A lone arginine stands on a strand in a binding site whose other charged side chains are acidic. The site belongs to a formylmethanofuran dehydrogenase subunit E domain-containing protein from Armatimonadota, possibly a single domain of it, and the binder is a nanobody of 112 residues.

Target sequence: MEEKALDWESIRGFHGHLGPWLVIGMKIGWAALEELKARPHFGIEVTAWCPDAPPPSCMVDGLQWSTGATYGKRNIVLKPSDAFRVQVRNKDTGETIVATLHPQTPANVKQWFDTLGDEASSQKVWNTPNDELFTLAPSVP

Starting nanobody: EVQLVESGGGLVQAGGSLRLSCVASGIDVGEHALAWYRQPPGNERDWVATITVRRTQYADSVKGRFTVSRDNAKNTLYLQMNSLEPEDTATYYCWDQETEIWGQGTLVTVSS

Computed backbone of the complex, before any changes:
């Protein structure tokens, strides 16, 4: 699957601005859908563990944008935590995948934001390979 | 219950090699996503390598020099480290994604 150009303007319209945590959520959601071969919008359930406040909670908006799981459809939930972990379940197959941020990722994101600002740090996160940001692997039954 | 125990660290000269082991109990190494991290003195834990049921992946800084592998019969994760540089000096930890358990770490010191 070839990477498509990201529609930053529409994303900004959705979230109100750009931010590196938003982009982390988008990348996790797209990677999870691809790995699970899941139908977006209706075919998945998303659970996010992260701090229950911005900036980190903006990861949930990114997950909503990429997966199409939304608060209104009741197929995404935030559970407050000091951890950064996302679980996505394929409702058609029952398969579950888990993304876990590397310990250094929150610190790297803060450093990028502090040195580059909102727009450039969002681009930096987008251009960083997924493997450098988080581990992604199926859940063990 | 679940335990990860690293070993194989030590002092080595630049250009040398070491193999680290992480012996697991309470989980099946062959079914889990496992990773190596390293913590240089005074710094955060940096990602090194991951092995899952589907693939292996490496941080750019170690690609081509380090190899992660596992022996399911011994329930052990390995990290083969070649062409070591002083910048590789760190405490190395193994980690299991499913349980979120860390090992105690093993120290690797690379001298010039």
């Amino acid at each position: 699957m070839e990477e498509k150009a990201l529609d930053w303007e529409s994303i900004r319209g959705f979230h109100g601005h750009l931010g590196p945590w938003l982009v982390i959520g988008m990348k996790i959601g797209w990677a999870a859908l691809e790995e699970l071969k899941a139908r977006p919008h209706f075919g998945i359930e998303v659970t996010a563990w992260c701090p229950d406040a911005p900036p980190p909670s903006c990861m949930v908006d990114g997950l909503q944008w990429s997966t199409g799981a939304t608060y209104g459809k009741r197929n995404i939930v935030l559970k407050p935590s000091d951890a950064f972990r996302v679980q996505v379940r394929n409702k058609d197959t029952g398969e579950t995948i888990v993304a876990t941020l590397h310990p250094q990722t929150p610190a790297n994101v803060k450093q990028w934001f502090d040195t580059l600002g909102d727009e450039a740090s969002s681009q930096k996160v987008w251009n960083t390979p997924n493997d450098e940001l988080f581990t992604l692997a199926p859940s063990v039954p | 219950e679940v335990q990860l125990v690293e070993s194989g660290g030590g002092l080595v000269q630049a250009g040398g090699s070491l193999r680290l082991s992480c012996v697991a109990s309470g989980i099946d190494v062959g079914e889990h996503a496992l990773a190596w991290y390293r913590q240089p003195p005074g710094n955060e834990r940096d990602w090194v390598a991951t092995i899952t049921v589907r693939r292996t992946q490496y941080a750019d800084s170690v690609k081509g020099r380090f190899t992660v592998s596992r022996d399911n019969a011994k329930n052990t994760l390995y990290l083969q480290m070649n062409s070591l540089e002083p910048e590789d000096t760190a405490t190395y930890y193994c980690w299991d994604q499913e349980t979120e358990i860390w090992g105690q770490g093993t120290l690797v010191t690379v001298s010039s």

All structures are computed, and each effect comes from comparing the scores of predicted interfaces, with nothing measured. Numbering is sequential along each chain and follows no antibody scheme. Each variant edits the incumbent, the best nanobody so far, which at first is the starting design.

## Variant 1

The nanobody takes tyrosine in place of Arg54, asparagine in place of Arg55 and tyrosine in place of Glu98. Both CDR2 arginines form salt bridges with the target's Glu35, and Arg54 also reaches its Glu95 and Pro138. Glu98, in CDR3, hydrogen-bonds to the target's Ser139 and Val140.

The variant is far inferior by the score and has no reliable pose. Losing the salt bridges is a plausible cause, though the edits cannot be separated.

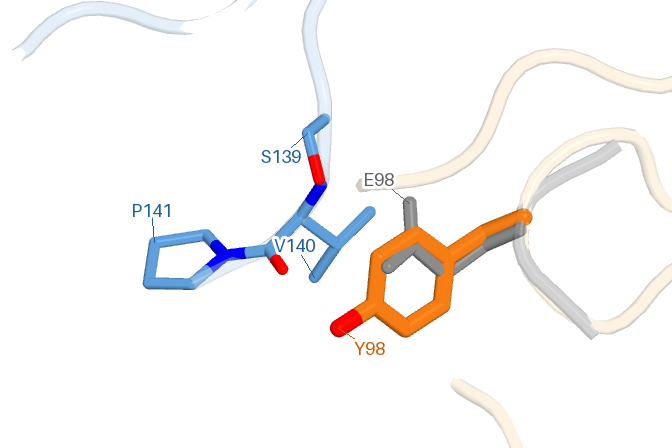
Tyrosine (orange) in place of Glu98 (gray), laid onto the incumbent's pose near the target's Ser139, Val140 and Pro141 (blue). Here and below, any dashes link polar atoms that lie close in one sampled model; only those that persist from model to model count as bonds in the text.

## Variant 2

The edits are aspartate in place of Glu31, proline in place of Arg55 and leucine in place of Gln97. Glu31, in CDR1, grazes the target's Val140, and Arg55 pairs with its Glu35. Gln97, in CDR3, lies against the target's Val98 and hydrogen-bonds to its Arg85 and Ala137.

Together they are predicted to be very harmful, and the complex is not modelled with confidence. Proline removes a charge and constrains the backbone, either of which may contribute.

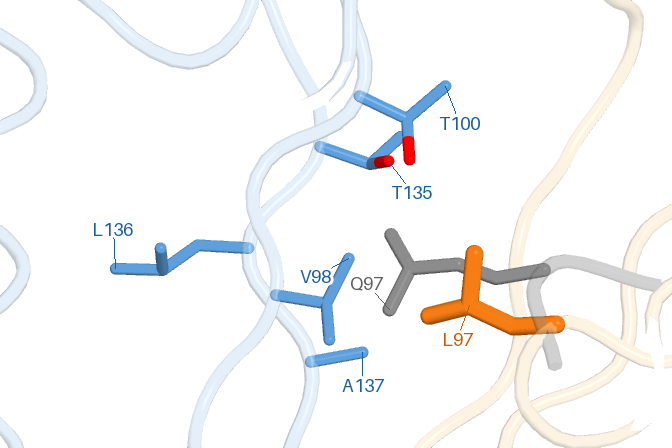
Leucine in place of Gln97, with the target's Val98, Thr100, Thr135 and Ala137.

## Variant 3

The only edit is lysine in place of Gln57, a CDR2 residue that rests on the target's Asp131 and hydrogen-bonds to it.

By the score, the variant is far inferior, with no dependable pose. Lysine would seem to suit an aspartate partner, and the contacts do not explain the result.

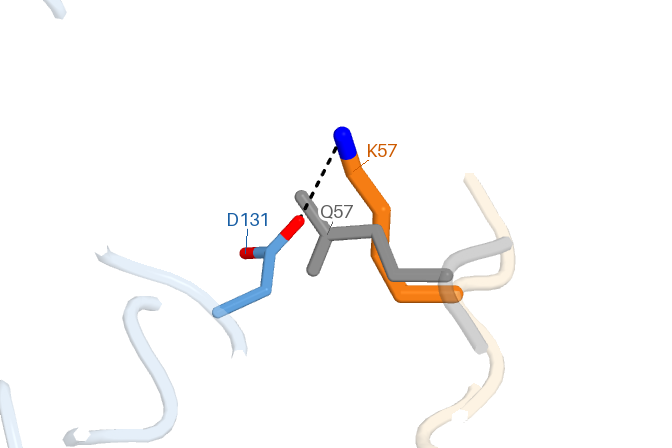
Lysine in place of Gln57, beside the target's Asp131.

## Variant 4

This variant has serine in place of Glu98, which hydrogen-bonds to the target's Ser139 and to the backbone of its Val140.

The edit is predicted to be harmless but brings no gain, so the incumbent stays. Serine only brushes the target's Arg85 and Val140, and the nanobody's Gln97 loses its bond to the target's Ala137. These hydrogen bonds appear dispensable here.

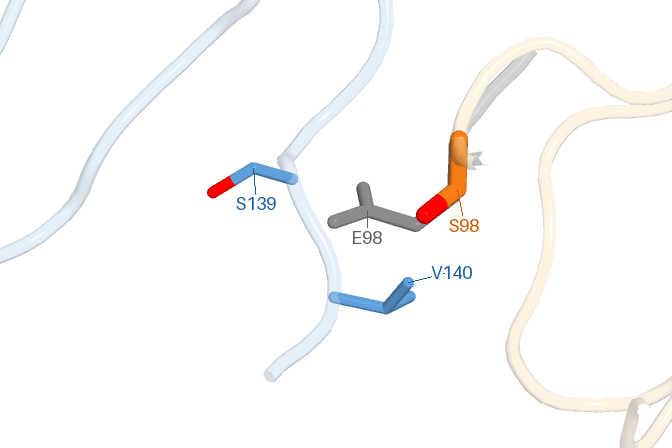
Serine in place of Glu98, near the target's Ser139 and Val140.

## Variant 5

Isoleucine in place of Arg55 comes with aspartate in place of Gln97 and leucine in place of Glu98. The old residues bind the target's Glu35, Arg85 and Ala137, and Ser139 and Val140, respectively.

The combination is predicted to be very harmful and yields no trustworthy pose. The salt bridge from Arg55 is again missing, but the CDR3 edits may share the blame.

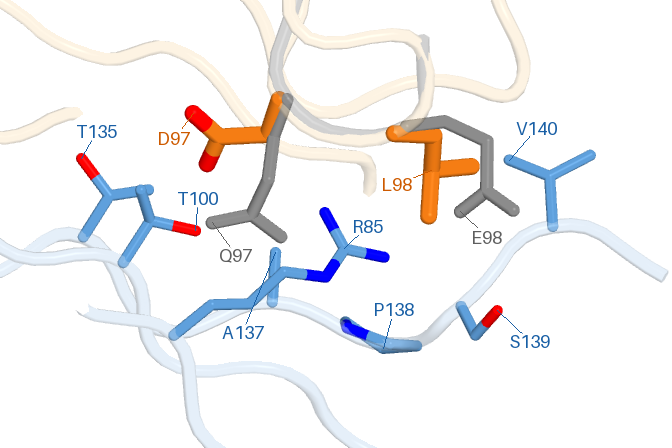
Aspartate in place of Gln97 and leucine in place of Glu98, laid onto the incumbent's pose near the target's Arg85, Ala137 and Val140.

## Variant 6

Here CDR2 has arginine in place of Val53, which makes no lasting contact with the target.

The variant is superior by the score and becomes the incumbent. Arg53 lies against the target's Pro138 and hydrogen-bonds to the backbone of its Ser139, while the nanobody's Glu98 loses its bond to that serine. The longer side chain probably helps by reaching a terminal loop that valine leaves unused.

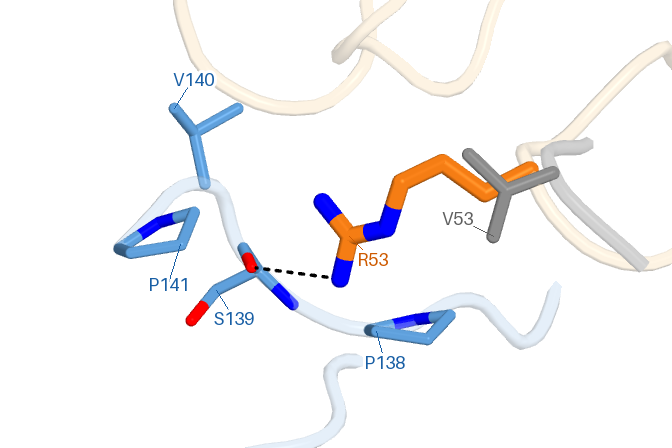
Arginine in place of Val53, along the target's Pro138 to Pro141.

## Variant 7

The edits are isoleucine in place of Glu31, lysine in place of Gln57 and methionine in place of Glu100. Glu31 skims the target's Val140 and Pro141, Gln57 rests on its Asp131, and Glu100, in CDR3, forms a salt bridge with its Arg85.

The set is predicted to be helpful, and all three edits are carried forward. Ile31 gives the target's Val140 a nonpolar partner, Lys57 forms a salt bridge with its Asp131, and Met100 stays against its Arg85 without the charge pairing. No edit can take the credit alone. Lys57 fared badly in variant 3, so its effect seems to depend on the surrounding sequence.

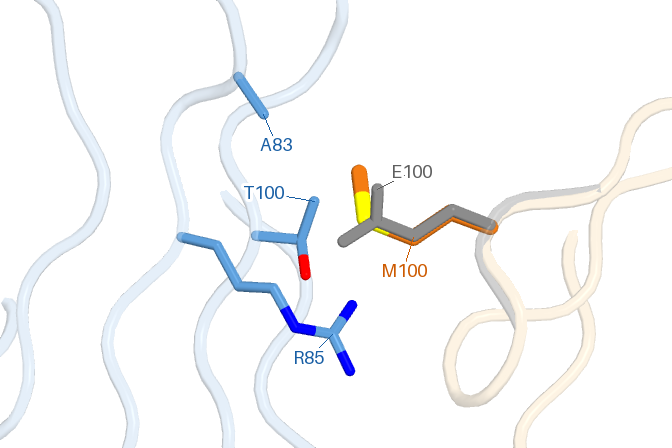
Methionine in place of Glu100, with the target's Ala83, Arg85 and Thr100.

## Variant 8

CDR3 receives histidine in place of Trp95, leucine in place of Gln97 and tryptophan in place of Met100. Trp95 covers the target's Thr100, Gln97 touches its Arg85 and Val98, and Met100 also meets its Arg85.

This variant is far inferior by the score, and its placement is uncertain. Shrinking one side chain while enlarging another may spoil the loop's fit against the target's strands.

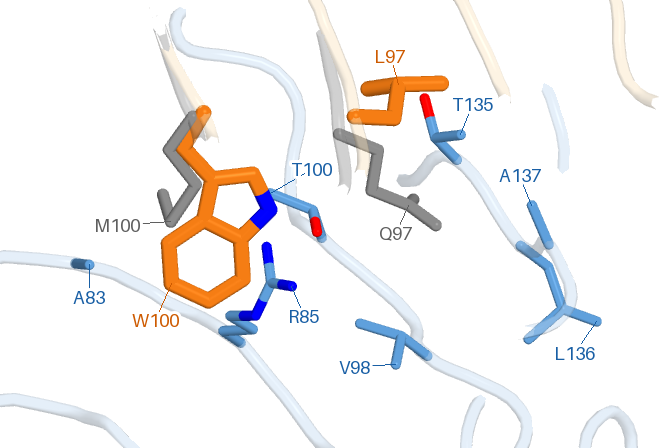
Leucine in place of Gln97 and tryptophan in place of Met100, laid onto the incumbent's pose near the target's Arg85, Val98 and Thr100.

## Variant 9

The nanobody has leucine in place of Ile31, phenylalanine in place of Arg53 and tyrosine in place of Met100. Ile31 touches the target's Val140, Arg53 its Ser139 backbone and Pro141, and Met100 its Arg85.

These edits are predicted to be very harmful, leaving no credible pose. Phenylalanine cannot donate arginine's hydrogen bond, and tyrosine may crowd CDR3, but neither is tested alone.

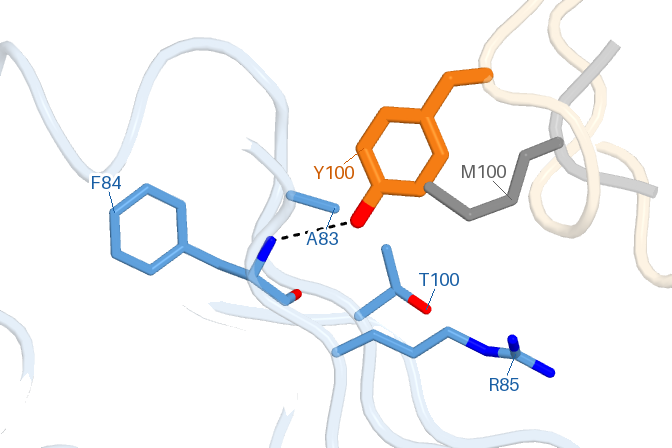
Tyrosine in place of Met100, with the target's Ala83, Phe84, Arg85 and Thr100.

## Variant 10

The single edit is glutamine in place of Glu98, which lies against the target's Val140 and hydrogen-bonds to its backbone.

The result is far inferior by the score, with no settled pose. The contacts offer no explanation, since glutamine keeps a similar shape and uncharged serine was tolerated in an earlier background.

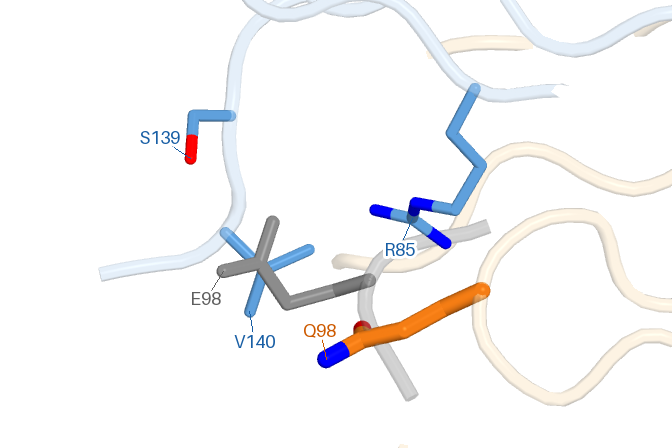
Glutamine in place of Glu98, near the target's Arg85, Ser139 and Val140.

## Variant 11

This variant carries leucine in place of His32, leucine in place of Arg53 and histidine in place of Arg54. His32, in CDR1, touches the target's Val140. Arg53 binds its terminal loop, and Arg54 bridges its Glu35 and Glu95.

The trio is predicted to be very harmful, and no reliable complex emerges. Histidine is shorter than arginine and mostly neutral, so weaker pairing with the glutamates is one likely factor.

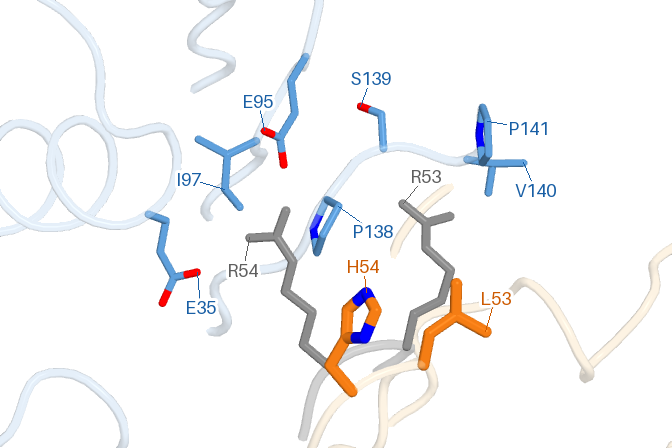
Histidine in place of Arg54 and leucine in place of Arg53, laid onto the incumbent's pose near the target's Glu35, Glu95 and Pro138.

## Variant 12

The edits are proline in place of Ile31, isoleucine in place of Thr50 and phenylalanine in place of Arg55. Ile31 rests on the target's Val140, Thr50, in CDR2, grazes its Thr135, and Arg55 pairs with its Glu35.

The variant is inferior by the score. Pro31 still meets the target's Val140, Ile50 presses on its Thr135, and Phe55 lies on its Pro138. Other contacts grow around the target's Pro138 and Ser139, while the nanobody's His32, Trp47 and Lys57 lose some. The added packing apparently does not repay these losses and the missing salt bridge.

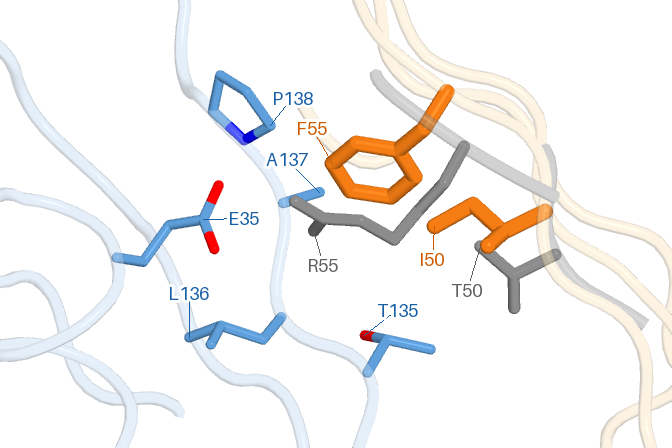
Phenylalanine in place of Arg55 and isoleucine in place of Thr50, with the target's Glu35, Thr135 and Pro138.

## Variant 13

Tyrosine in place of Ala59, in CDR2, joins valine in place of Gln97 and glutamine in place of Glu98. Ala59 hardly reaches the target's Glu132, Gln97 contacts its Arg85 and Val98, and Glu98 binds its Val140.

The variant is superior by the score and takes over as incumbent. Tyr59 lies against the target's Glu132, and Val97 sits on its Thr100 and Thr135. Both Val97 and Gln98 make backbone hydrogen bonds with the target's Arg85. The nanobody's Met100 now meets the target's Ala83, and some framework contacts with the target's Pro103 and Gln104 disappear. A reseated CDR3 and the added ring may explain the gain. Gln98 alone was predicted to be very harmful, so context again seems to matter.

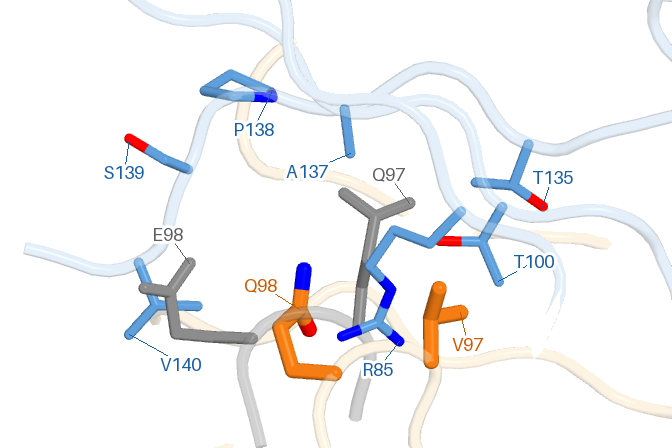
Valine in place of Gln97 and glutamine in place of Glu98, with the target's Arg85, Thr100, Thr135 and Val140.

## Variant 14

The nanobody takes phenylalanine in place of His32, tyrosine in place of Thr50 and glutamine in place of Val97. His32 touches the target's Val140, Thr50 its Thr135, and Val97 its Arg85, Thr100 and Thr135.

The predicted effect is very harmful. Yet Phe32 keeps its contact, Tyr50 hydrogen-bonds to the target's Asp131 and Leu136, and Gln97 to its Arg85, Val98 and Thr135. The nanobody's Trp95 moves from the target's Pro103 to its Thr100. The larger side chains may displace CDR3, although the contacts do not account for so large a drop.

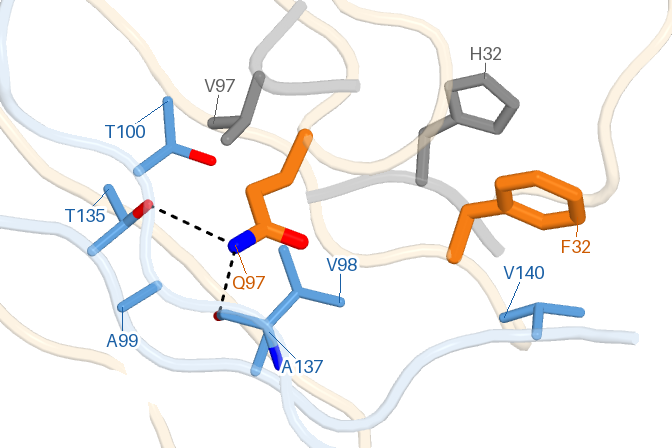
Glutamine in place of Val97 and phenylalanine in place of His32, with the target's Val98, Thr135 and Val140.

## Variant 15

The edits are tyrosine in place of His32, alanine in place of Arg53 and glutamine in place of Met100. His32 rests on the target's Val140, Arg53 binds its Pro138 and Ser139, and Met100 touches its Ala83.

By the score, this variant is inferior. Tyr32 adds a hydrogen bond to the backbone of the target's Pro141, but Ala53 and Gln100 make only glancing contacts, and the nanobody's Val97 loses its bond to the target's Arg85. Shortening Arg53 plausibly undoes the gain of variant 6, though the other edits may contribute.

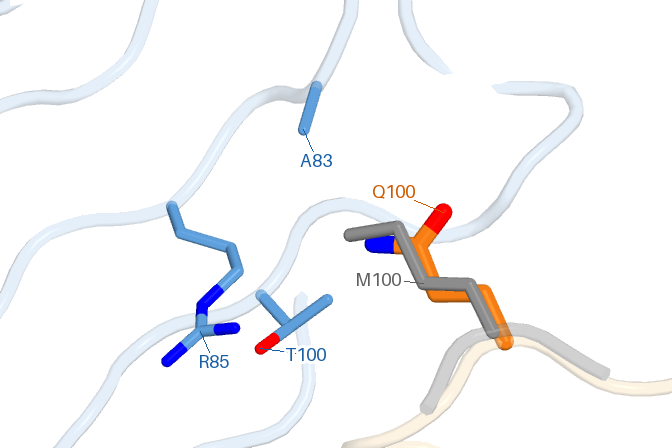
Glutamine in place of Met100, with the target's Ala83, Arg85 and Thr100.

## Variant 16

This variant has serine in place of Arg54, which forms salt bridges with the target's Glu35 and Glu95 and lies on its Pro138.

The edit is predicted to be harmful. Ser54 keeps no stable contact with the target. Because the edit stands alone, it supports the inference that this position needs a long, positive side chain.

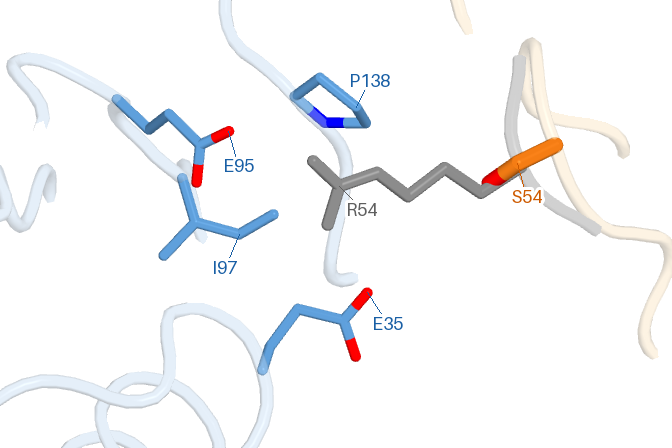
Serine in place of Arg54, with the target's Glu35, Glu95, Ile97 and Pro138.

## What the target wants

The best design is variant 13, which is far superior to the start by the score and has a confidently predicted interface. It carries Ile31, Arg53, Lys57, Tyr59, Val97, Gln98 and Met100.

Final nanobody: EVQLVESGGGLVQAGGSLRLSCVASGIDVGIHALAWYRQPPGNERDWVATITRRRTKYYDSVKGRFTVSRDNAKNTLYLQMNSLEPEDTATYYCWDVQTMIWGQGTLVTVSS

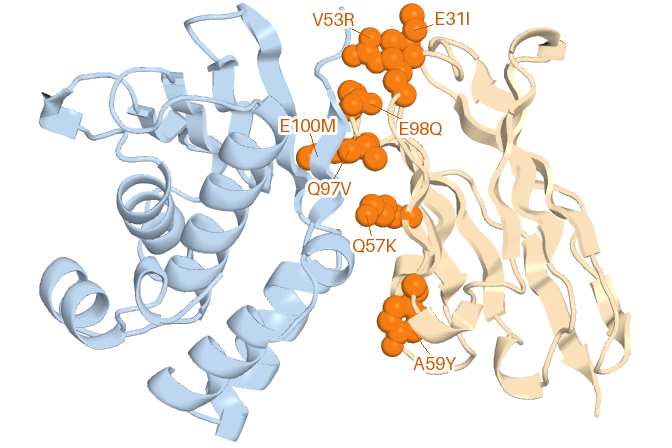
The final complex, with the target in pale blue, the nanobody in pale orange and the side chains that differ from the start as orange spheres.

The predictions favor a positively charged CDR2. Arg54 and Arg55 face the target's Glu35, with Arg54 also reaching its Glu95, and Arg53 binds its Pro138 and Ser139 backbone. Single edits support Arg53 and Arg54, whereas Arg55 was only replaced alongside other residues.

Elsewhere they favor moderate side chains that pack closely. Ile31 and His32 cover the target's Val140, Val97 sits on its Thr100 and Thr135, and Met100 meets its Ala83. The target's lone arginine, Arg85, is held through backbone hydrogen bonds from Val97 and Gln98 and appears to need no acidic partner. Lys57 and Tyr59 serve the target's Asp131 and Glu132, while the unedited Tyr37, Trp47, Trp95 and Trp102 supply aromatic contacts around its His102 and Pro103.

The predictions disfavor removing any of the CDR2 arginines. Larger side chains at nanobody position 50 and aromatic ones at 100 also fare poorly, though only in combined edits. Lys57 and Gln98 are favored only together with the edits that accompanied them, and extra hydrogen bonds do not by themselves signal stronger predicted binding.